The target is a CopG family transcriptional regulator from Alphaproteobacteria, and the sequence shown may be one domain of it. Proteins of this family typically bind DNA and repress transcription. The binder is a minibinder of 86 residues. Everything reported here, structures and outcomes alike, is a structure prediction model's view of the interface and not a laboratory measurement.

Target sequence: MKPRHNIYIDADTSAELEVLAARPGTSKSAIISDALRHYLRHRGANALDEAFRIRLDRLSRESALVRRDIDVLTESLAFFVRLYLTFNAHTPVPDKATQAVANERYQKFIEQVGRQIAGGRKSFESDETEAEQ

Starting binder sequence: SKERIEELFEEFQELMAEIAEKQPEDDEGYPKLAAAFAALEADDSEEVQKEIEDLFDEMEEILADLKKLKREARRVLEEIMEELAQ

Predicted structure:
Amino acid sequence: MKPRHNIYIDADTSAELEVLAARPGTSKSAIISDALRHYLRHRGANALDEAFRIRLDRLSRESALVRRDIDVLTESLAFFVRLYLTFNAHTPVPDKATQAVANERYQKFIEQVGRQIAGGRKSFESDETEAEQ
Amino acid sequence: SKERIEELFEEFQELMAEIAEKQPEDDEGYPKLAAAFAALEADDSEEVQKEIEDLFDEMEEILADLKKLKREARRVLEEIMEELAQ
């Protein structure tokens, strides 16, 4: 048993419905029932699609942050390898004063990296540096 | 010592190699999700929904692995810096 519904639809939509319903093997009731069934079936999919889109946006954003952090780690190592090779090429064993200067430069470098993270999204996402933690 | 620093550099290179192997898997996951969203629009069955959930779980696991590798690489870099300061 099919319950009855009374609805108002605009004239242009009503005219198109009349044309479709004039076809053999169709009716207004069948067309409307099929359209509602389609809408009701996909109503949950729209909400689910939005939930998945939010999850995808979060995942994509977090992946980009991790990638940037990896790039900064690579740049940091390349800088220290170059510095280390430079010292070994000119001075086989650095004295205490040279070691103190190297440590000071390291601390200033770490501070500069920390400022870049705080100033934007260019550098890696650091949990903490030795100097900041 | 010089020998300890060289060991740490080798460890860092291995970690970066693992990261480089994982990053393409993360990149390839987004087209798969896009295709799964298109499939969901055509068929919202429990099977399609489960496939999407499985893809998200896989990508979230890859990201967790990348985060872990990043933390280990950072730790190794900090040890290198500490050894150079001695």

The site on the target is entirely helical. It runs from R41 and H42 through L48, F52, R55, L56 and L59 to E62, S63, V66, R67, D69 and I70, then on to L73, L77, F80, V81 and Y84, with R105, K108 and F109 nearby. It is therefore a greasy stripe bordered by charge, mostly basic.

The starting binder lays two helices along this stripe, joined by a loop near D44. Helix 1 contributes I5, F9, F12, I19, Y30, F37 and L40 to the hydrophobic contact, and helix 2 contributes I52, F56, M59, L63, L77, M81 and L84. Around them, binder acids D27, D57 and E60 pair with target arginines, while binder K67 and K70 pair with target E62 and D69. Each variant below is compared with the incumbent, the best design up to that point.

Against the incumbent, F56M likely loses on binding, and by a large margin. F56 sits in helix 2 and packs against target F52, R55 and L56. With methionine the model finds no pose it trusts, so there are no new contacts to compare. Methionine is still hydrophobic but lacks the aromatic ring, which may be what this pocket needs. The incumbent stays.

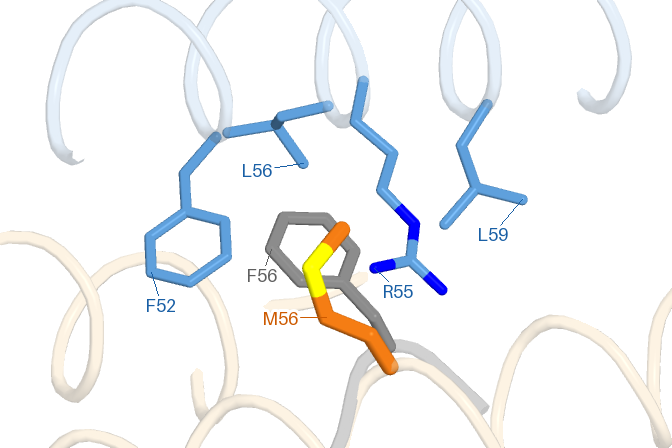
F56M, with the old side chain in gray, the new one in orange and target residues F52, R55, L56 and L59 in blue, laid onto the earlier design's pose. Throughout, dashed lines are the polar contacts of just the one model drawn; the text counts only contacts that most of the models share.

The predicted grip of the L84D variant on the target loosens greatly. L84 lies near the end of helix 2, against target F80 and Y84. Aspartate there leaves the complex without a reliable predicted pose. A likely reason is that a charged side chain is poorly suited to a surface made of two aromatic residues. The incumbent is unchanged.

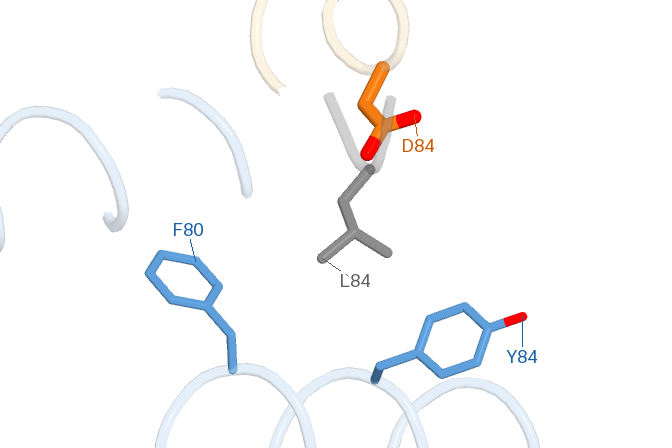
L84D laid onto the earlier design's pose, with target residues F80 and Y84.

Q23R + R71K appears detrimental to binding in the prediction, by a plain margin. In helix 1, Q23 makes only slight contact with target R67 and I70; R23 packs against R67, bringing two positive charges together. R71, in helix 2, has no steady target contact before or after. The salt bridges from D27 to R67 and from E53 to R55 also disappear. Repulsion at R67 is a plausible cause, though the two substitutions are not separated. Neither is kept.

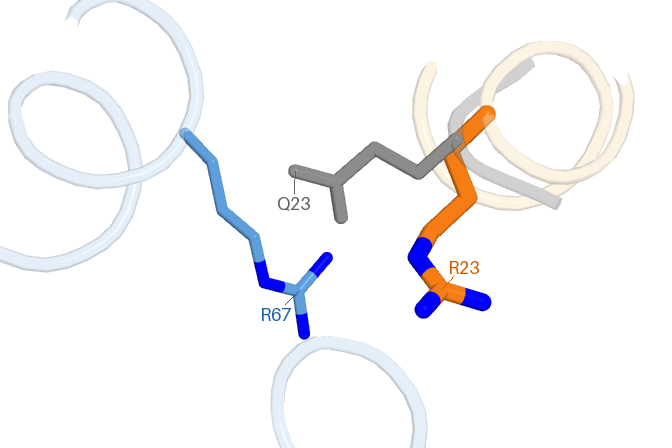
Q23R beside target residue R67, with the old binder laid onto the new pose.

With I52A, this binder is predicted to grip the target about the same. I52, in helix 2, packs on target F52, and the smaller alanine hardly reaches it. Contacts shift elsewhere: F9 gains F80, Q13 gains L77 and M16 gains L73, while I5 loses Y84 and both M59 and L63 lose L59. These gains may offset the losses. The incumbent stands.

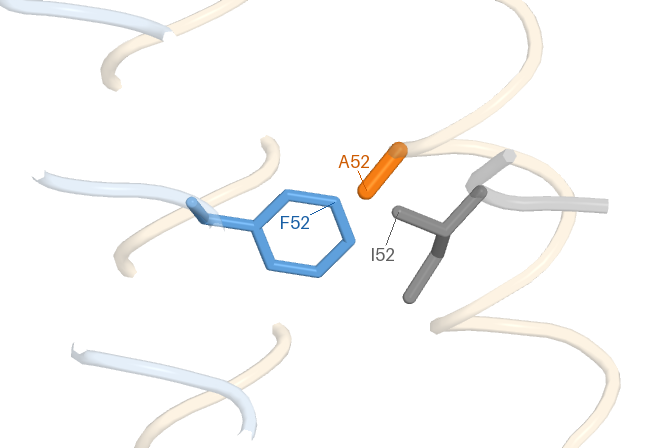
I52A beside target residue F52.

For L33F, the binding call is unchanged relative to the incumbent, again as a prediction. L33 in helix 1 only brushes target L56, whereas F33 packs on both L56 and L59. F37 also picks up R53 and L56. Against this, D26 loses its hydrogen bond to S63, D27 its salt bridge with R67, and M59 its contact with L59. The extra hydrophobic contact may simply be paid for by lost polar ones. The substitution is not carried forward.

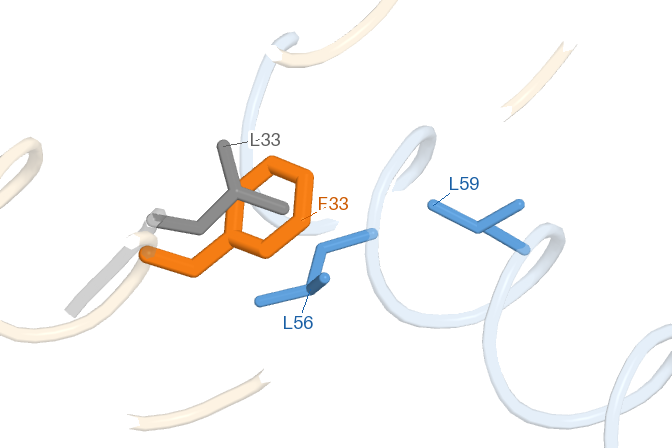
L33F beside target residues L56 and L59, with the old binder laid onto the new pose.

Following L63Y + L84R, the complex with the target is predicted to be much less stable. Both positions are in helix 2: L63 packs among target L59, E62, S63 and V66, and L84 packs on F80 and Y84. The model offers no dependable pose for the pair. Arginine's charge suits the aromatic surface near L84 poorly, and tyrosine may be too bulky near L59, but the result cannot be divided between them. The incumbent remains.

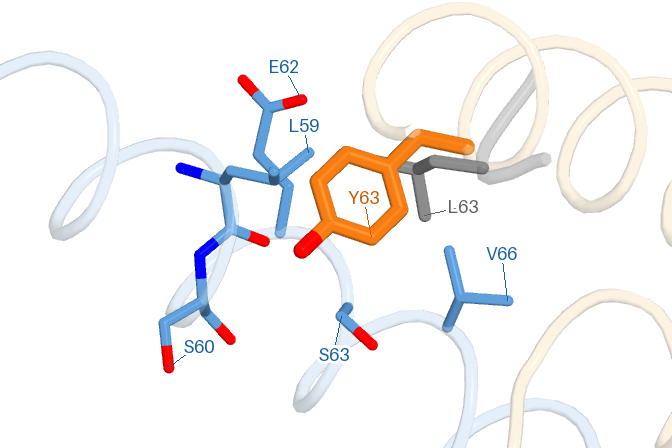
L63Y laid onto the earlier design's pose, with target residues L59, S60, E62, S63 and V66.

Against the incumbent, F9G + F56E likely loses on binding, and heavily. F9 in helix 1 packs on target L77 and V81, and F56 in helix 2 packs on F52, R55 and L56. Glycine removes one aromatic side chain and glutamate replaces the other with a charge. No trustworthy pose results, plausibly because two hydrophobic contacts are removed at once; the share of each is unknown. Neither is kept.

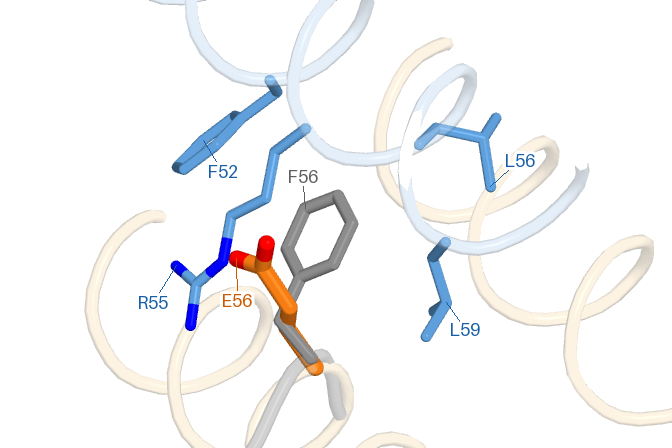
F56E laid onto the earlier design's pose, with target residues F52, R55, L56 and L59.

The predicted grip of the Y30I variant on the target neither tightens nor loosens. Y30, in helix 1, packs on target L56 and S60; I30 packs on L59 instead, and the whole pose shifts. F9 gains F80, and M16 gains L73 and T74, while I5 loses Y84 and M59 and L63 lose L59. Isoleucine is also hydrophobic, which may be enough at this position. The incumbent stays as it is.

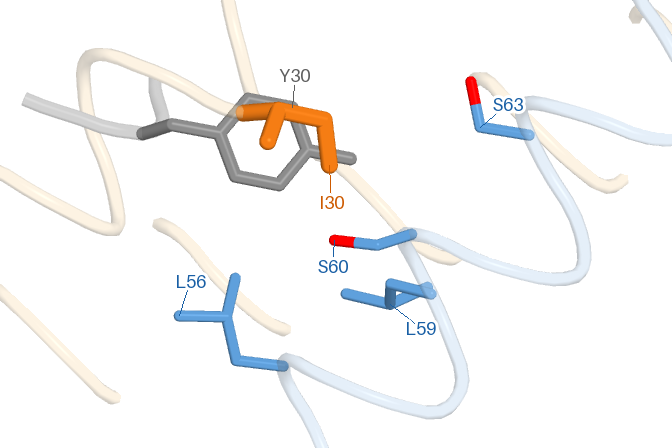
Y30I beside target residues L56, L59, S60 and S63.

F9N + Y30Q appears strongly detrimental to binding in the prediction. Both positions are in helix 1, with F9 on target L77 and V81 and Y30 on L56 and S60. Each aromatic side chain becomes a polar amide, and the model no longer settles on a credible pose. Amides are a poor match for leucine and valine, which may explain the loss, but the pair is tested only together. The incumbent is retained.

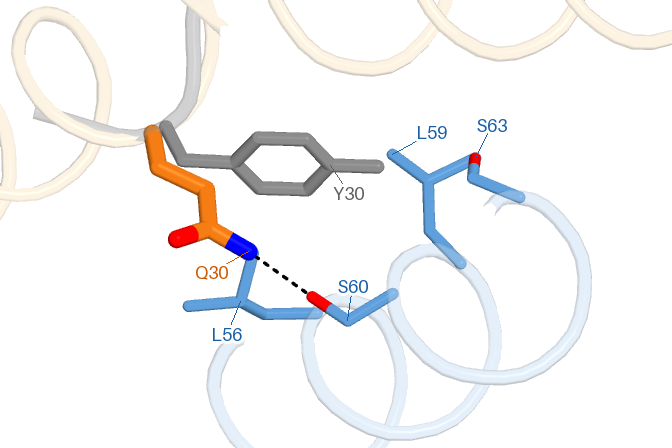
Y30Q beside target residues L56, L59, S60 and S63.

With E53N, this binder is predicted to grip the target better. E53 in helix 2 packs on target F52 and forms a salt bridge with R55; N53 keeps the packing and makes a hydrogen bond to R55 instead. E6 gains Y84, F9 gains F80 and M16 gains L73, while I5 loses Y84, K70 loses I70 and R74 loses L73. Binder D57 and E60 also pair with R55 in the starting design, so a third acid may be dispensable. The contacts do not fully account for the gain. N53 is carried forward.

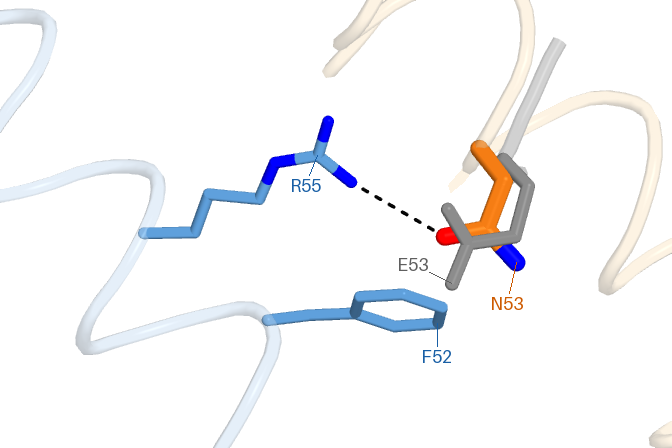
E53N beside target residues F52 and R55.

For D26E + L84F, the predicted binding call is improved relative to the incumbent. In helix 1, E26 preserves what D26 does, a hydrogen bond to target S63 and a salt bridge with R67. In helix 2, L84 packs on F80 and Y106, while F84 packs on F80, L83, Y84 and F87. K2 and I5 now pack on Y84, and the backbone of Q23 hydrogen-bonds to R67; M16 loses L73, T74 and L77. The larger aromatic surface at 84 is a plausible source of the gain, but the two substitutions are not tested apart. Both are carried forward.

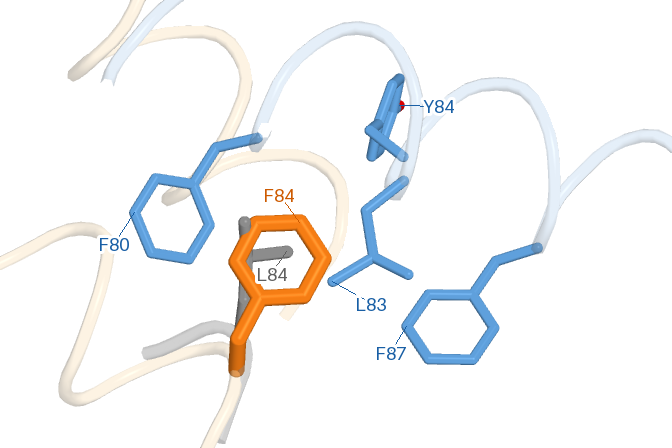
L84F beside target residues F80, L83, Y84 and F87, with the old binder laid onto the new pose.

Following I52L, the complex with the target is predicted to be equally stable. Leucine packs on target F52 just as isoleucine does, while Y30 gains L59 and F37 gains R53. The two side chains are alike in size and greasiness, which probably explains the small effect. I52 stays.

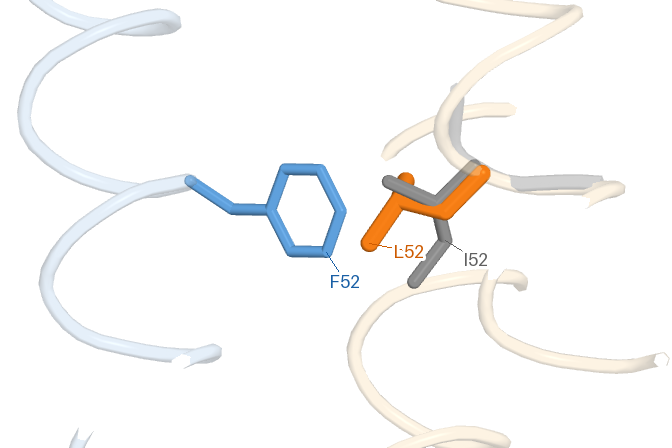
I52L beside target residue F52, with the old binder laid onto the new pose.

Against the incumbent, F9M + Q49E likely ties on binding. F9 now packs on target L77, F80, V81 and Y84, and M9 keeps only F80. Q49, at the start of helix 2, packs on L48, as does E49. I5 gains F80, but L40 loses L48 and L77 loses S76 and F80. Methionine's hydrophobic character may suffice to hold the position. Neither substitution is kept.

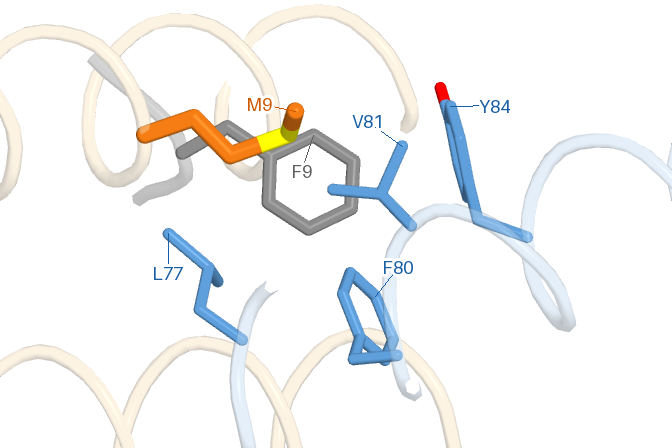
F9M beside target residues L77, F80, V81 and Y84.

The predicted grip of the D44P variant on the target is neither tighter nor looser. In the incumbent, D44 in the loop only grazes target R41 and H42; P44 packs on both. That added contact at the edge of the site comes without the acid's charge, which may be why nothing is gained overall. D44 stays.

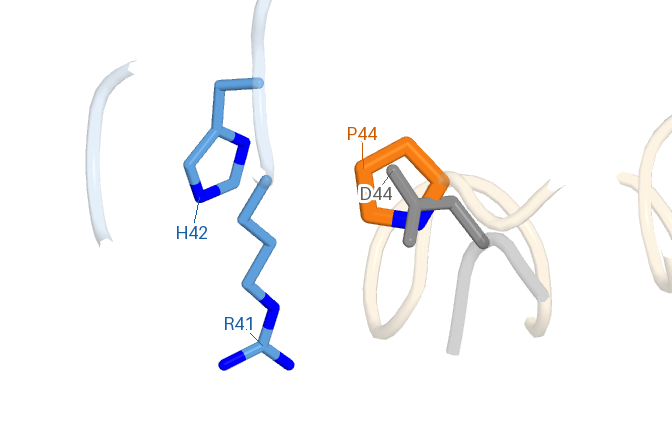
D44P beside target residues R41 and H42.

L40W appears inconsequential for binding in the prediction. L40, late in helix 1, packs on target L48 and F52. W40 keeps both contacts and adds a hydrogen bond to D49. Leucine may already fill this spot well enough that the extra bond counts for little. The incumbent is unchanged.

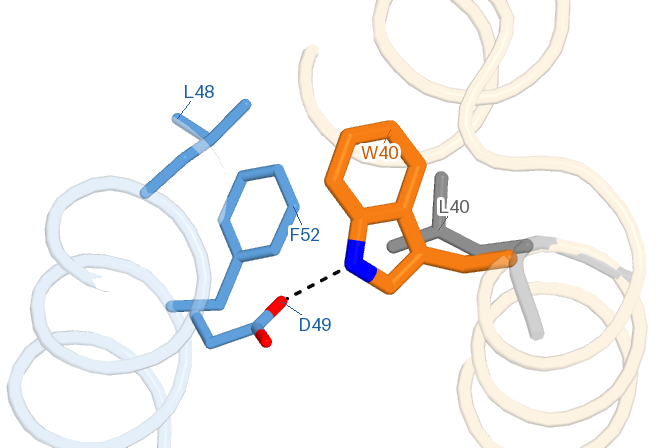
L40W beside target residues L48, D49 and F52, with the old binder laid onto the new pose.

With A17I + D27R, this binder is predicted to grip the target worse. Both lie in helix 1. A17 sits close to target Q112, and I17 has no steady contact. D27 forms a salt bridge with R67, and R27 has none. The Q23 contacts with R67 and the F9 contact with V81 also go, while M16 gains L73. Swapping an acid for a base facing R67 is the likelier cause, though the pair is not separated. Neither is kept.

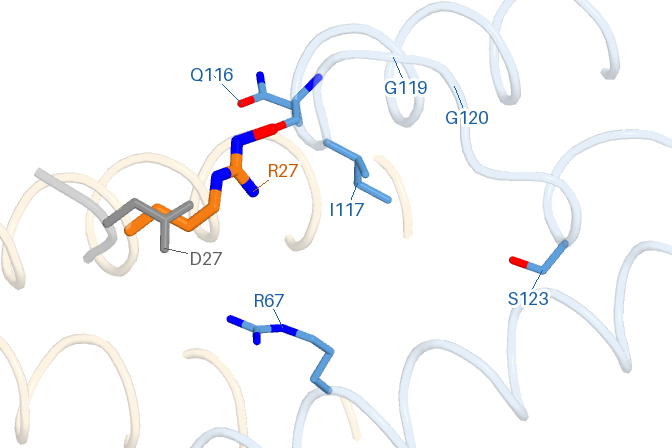
D27R beside target residues R67, Q116, I117, G119, G120 and S123.

For E10D + Q13F, the predicted binding call is weakened relative to the incumbent. In helix 1, E10 forms a salt bridge with target R105, and the shorter D10 makes no steady contact. Q13 lies near R105, K108 and F109, and F13 packs on L77 instead. M81 gains I110, but K2 and E6 lose their contacts with Y84. The lost salt bridge may outweigh the new packing, although the substitutions are tested only together. The incumbent stands.

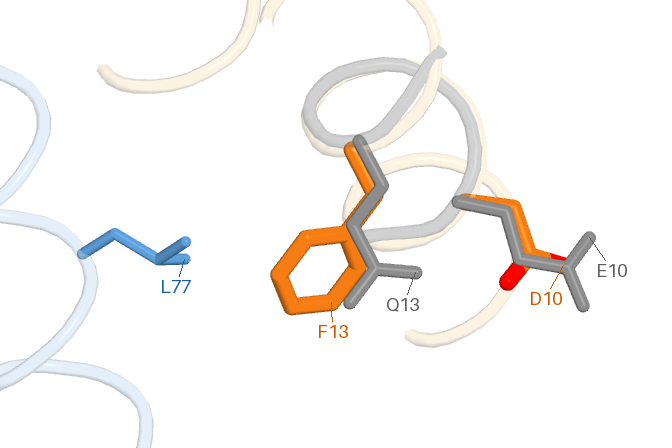
Q13F and E10D beside target residue L77, with the old binder laid onto the new pose.

The overall best design carries D26E, E53N and L84F: SKERIEELFEEFQELMAEIAEKQPEEDEGYPKLAAAFAALEADDSEEVQKEINDLFDEMEEILADLKKLKREARRVLEEIMEEFAQ

It is predicted to bind far better than the starting design, with a confidently modelled interface.

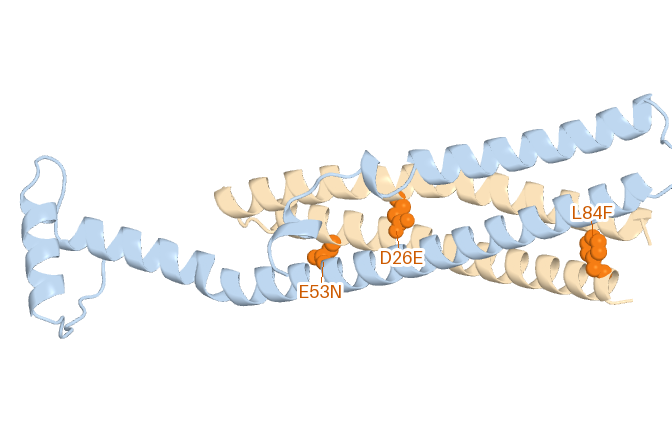
The whole final complex, with the target in pale blue, the binder in pale orange and the side chains that differ from the start as orange spheres.

The predictions favor a binder that fills the target's greasy stripe and answers the charges beside it. Position 56, against F52, R55 and L56, wants phenylalanine: methionine alone is enough to lose the pose. Position 84, against F80 and Y84, wants a hydrophobic side chain. Aspartate alone is very costly there, and phenylalanine belongs to an improving pair. Position 9 seems to want hydrophobic bulk, since methionine is tolerated, while glycine and asparagine appear only in failing pairs. Position 30 accepts tyrosine or isoleucine; glutamine is doubtful.

Other positions are more forgiving. Position 52 takes isoleucine, leucine or alanine with little predicted change, and the single substitutions tried at 33, 40 and 44 are also neutral.

Among the polar positions, asparagine is favored over glutamate at 53, where it still reaches R55. Near R67, the acids at 26 and 27 fit the target's charge, and adding arginine at 23 or 27 is best avoided, though both were tried only in pairs. Glutamate at 10 probably earns its place opposite R105, with the same reservation.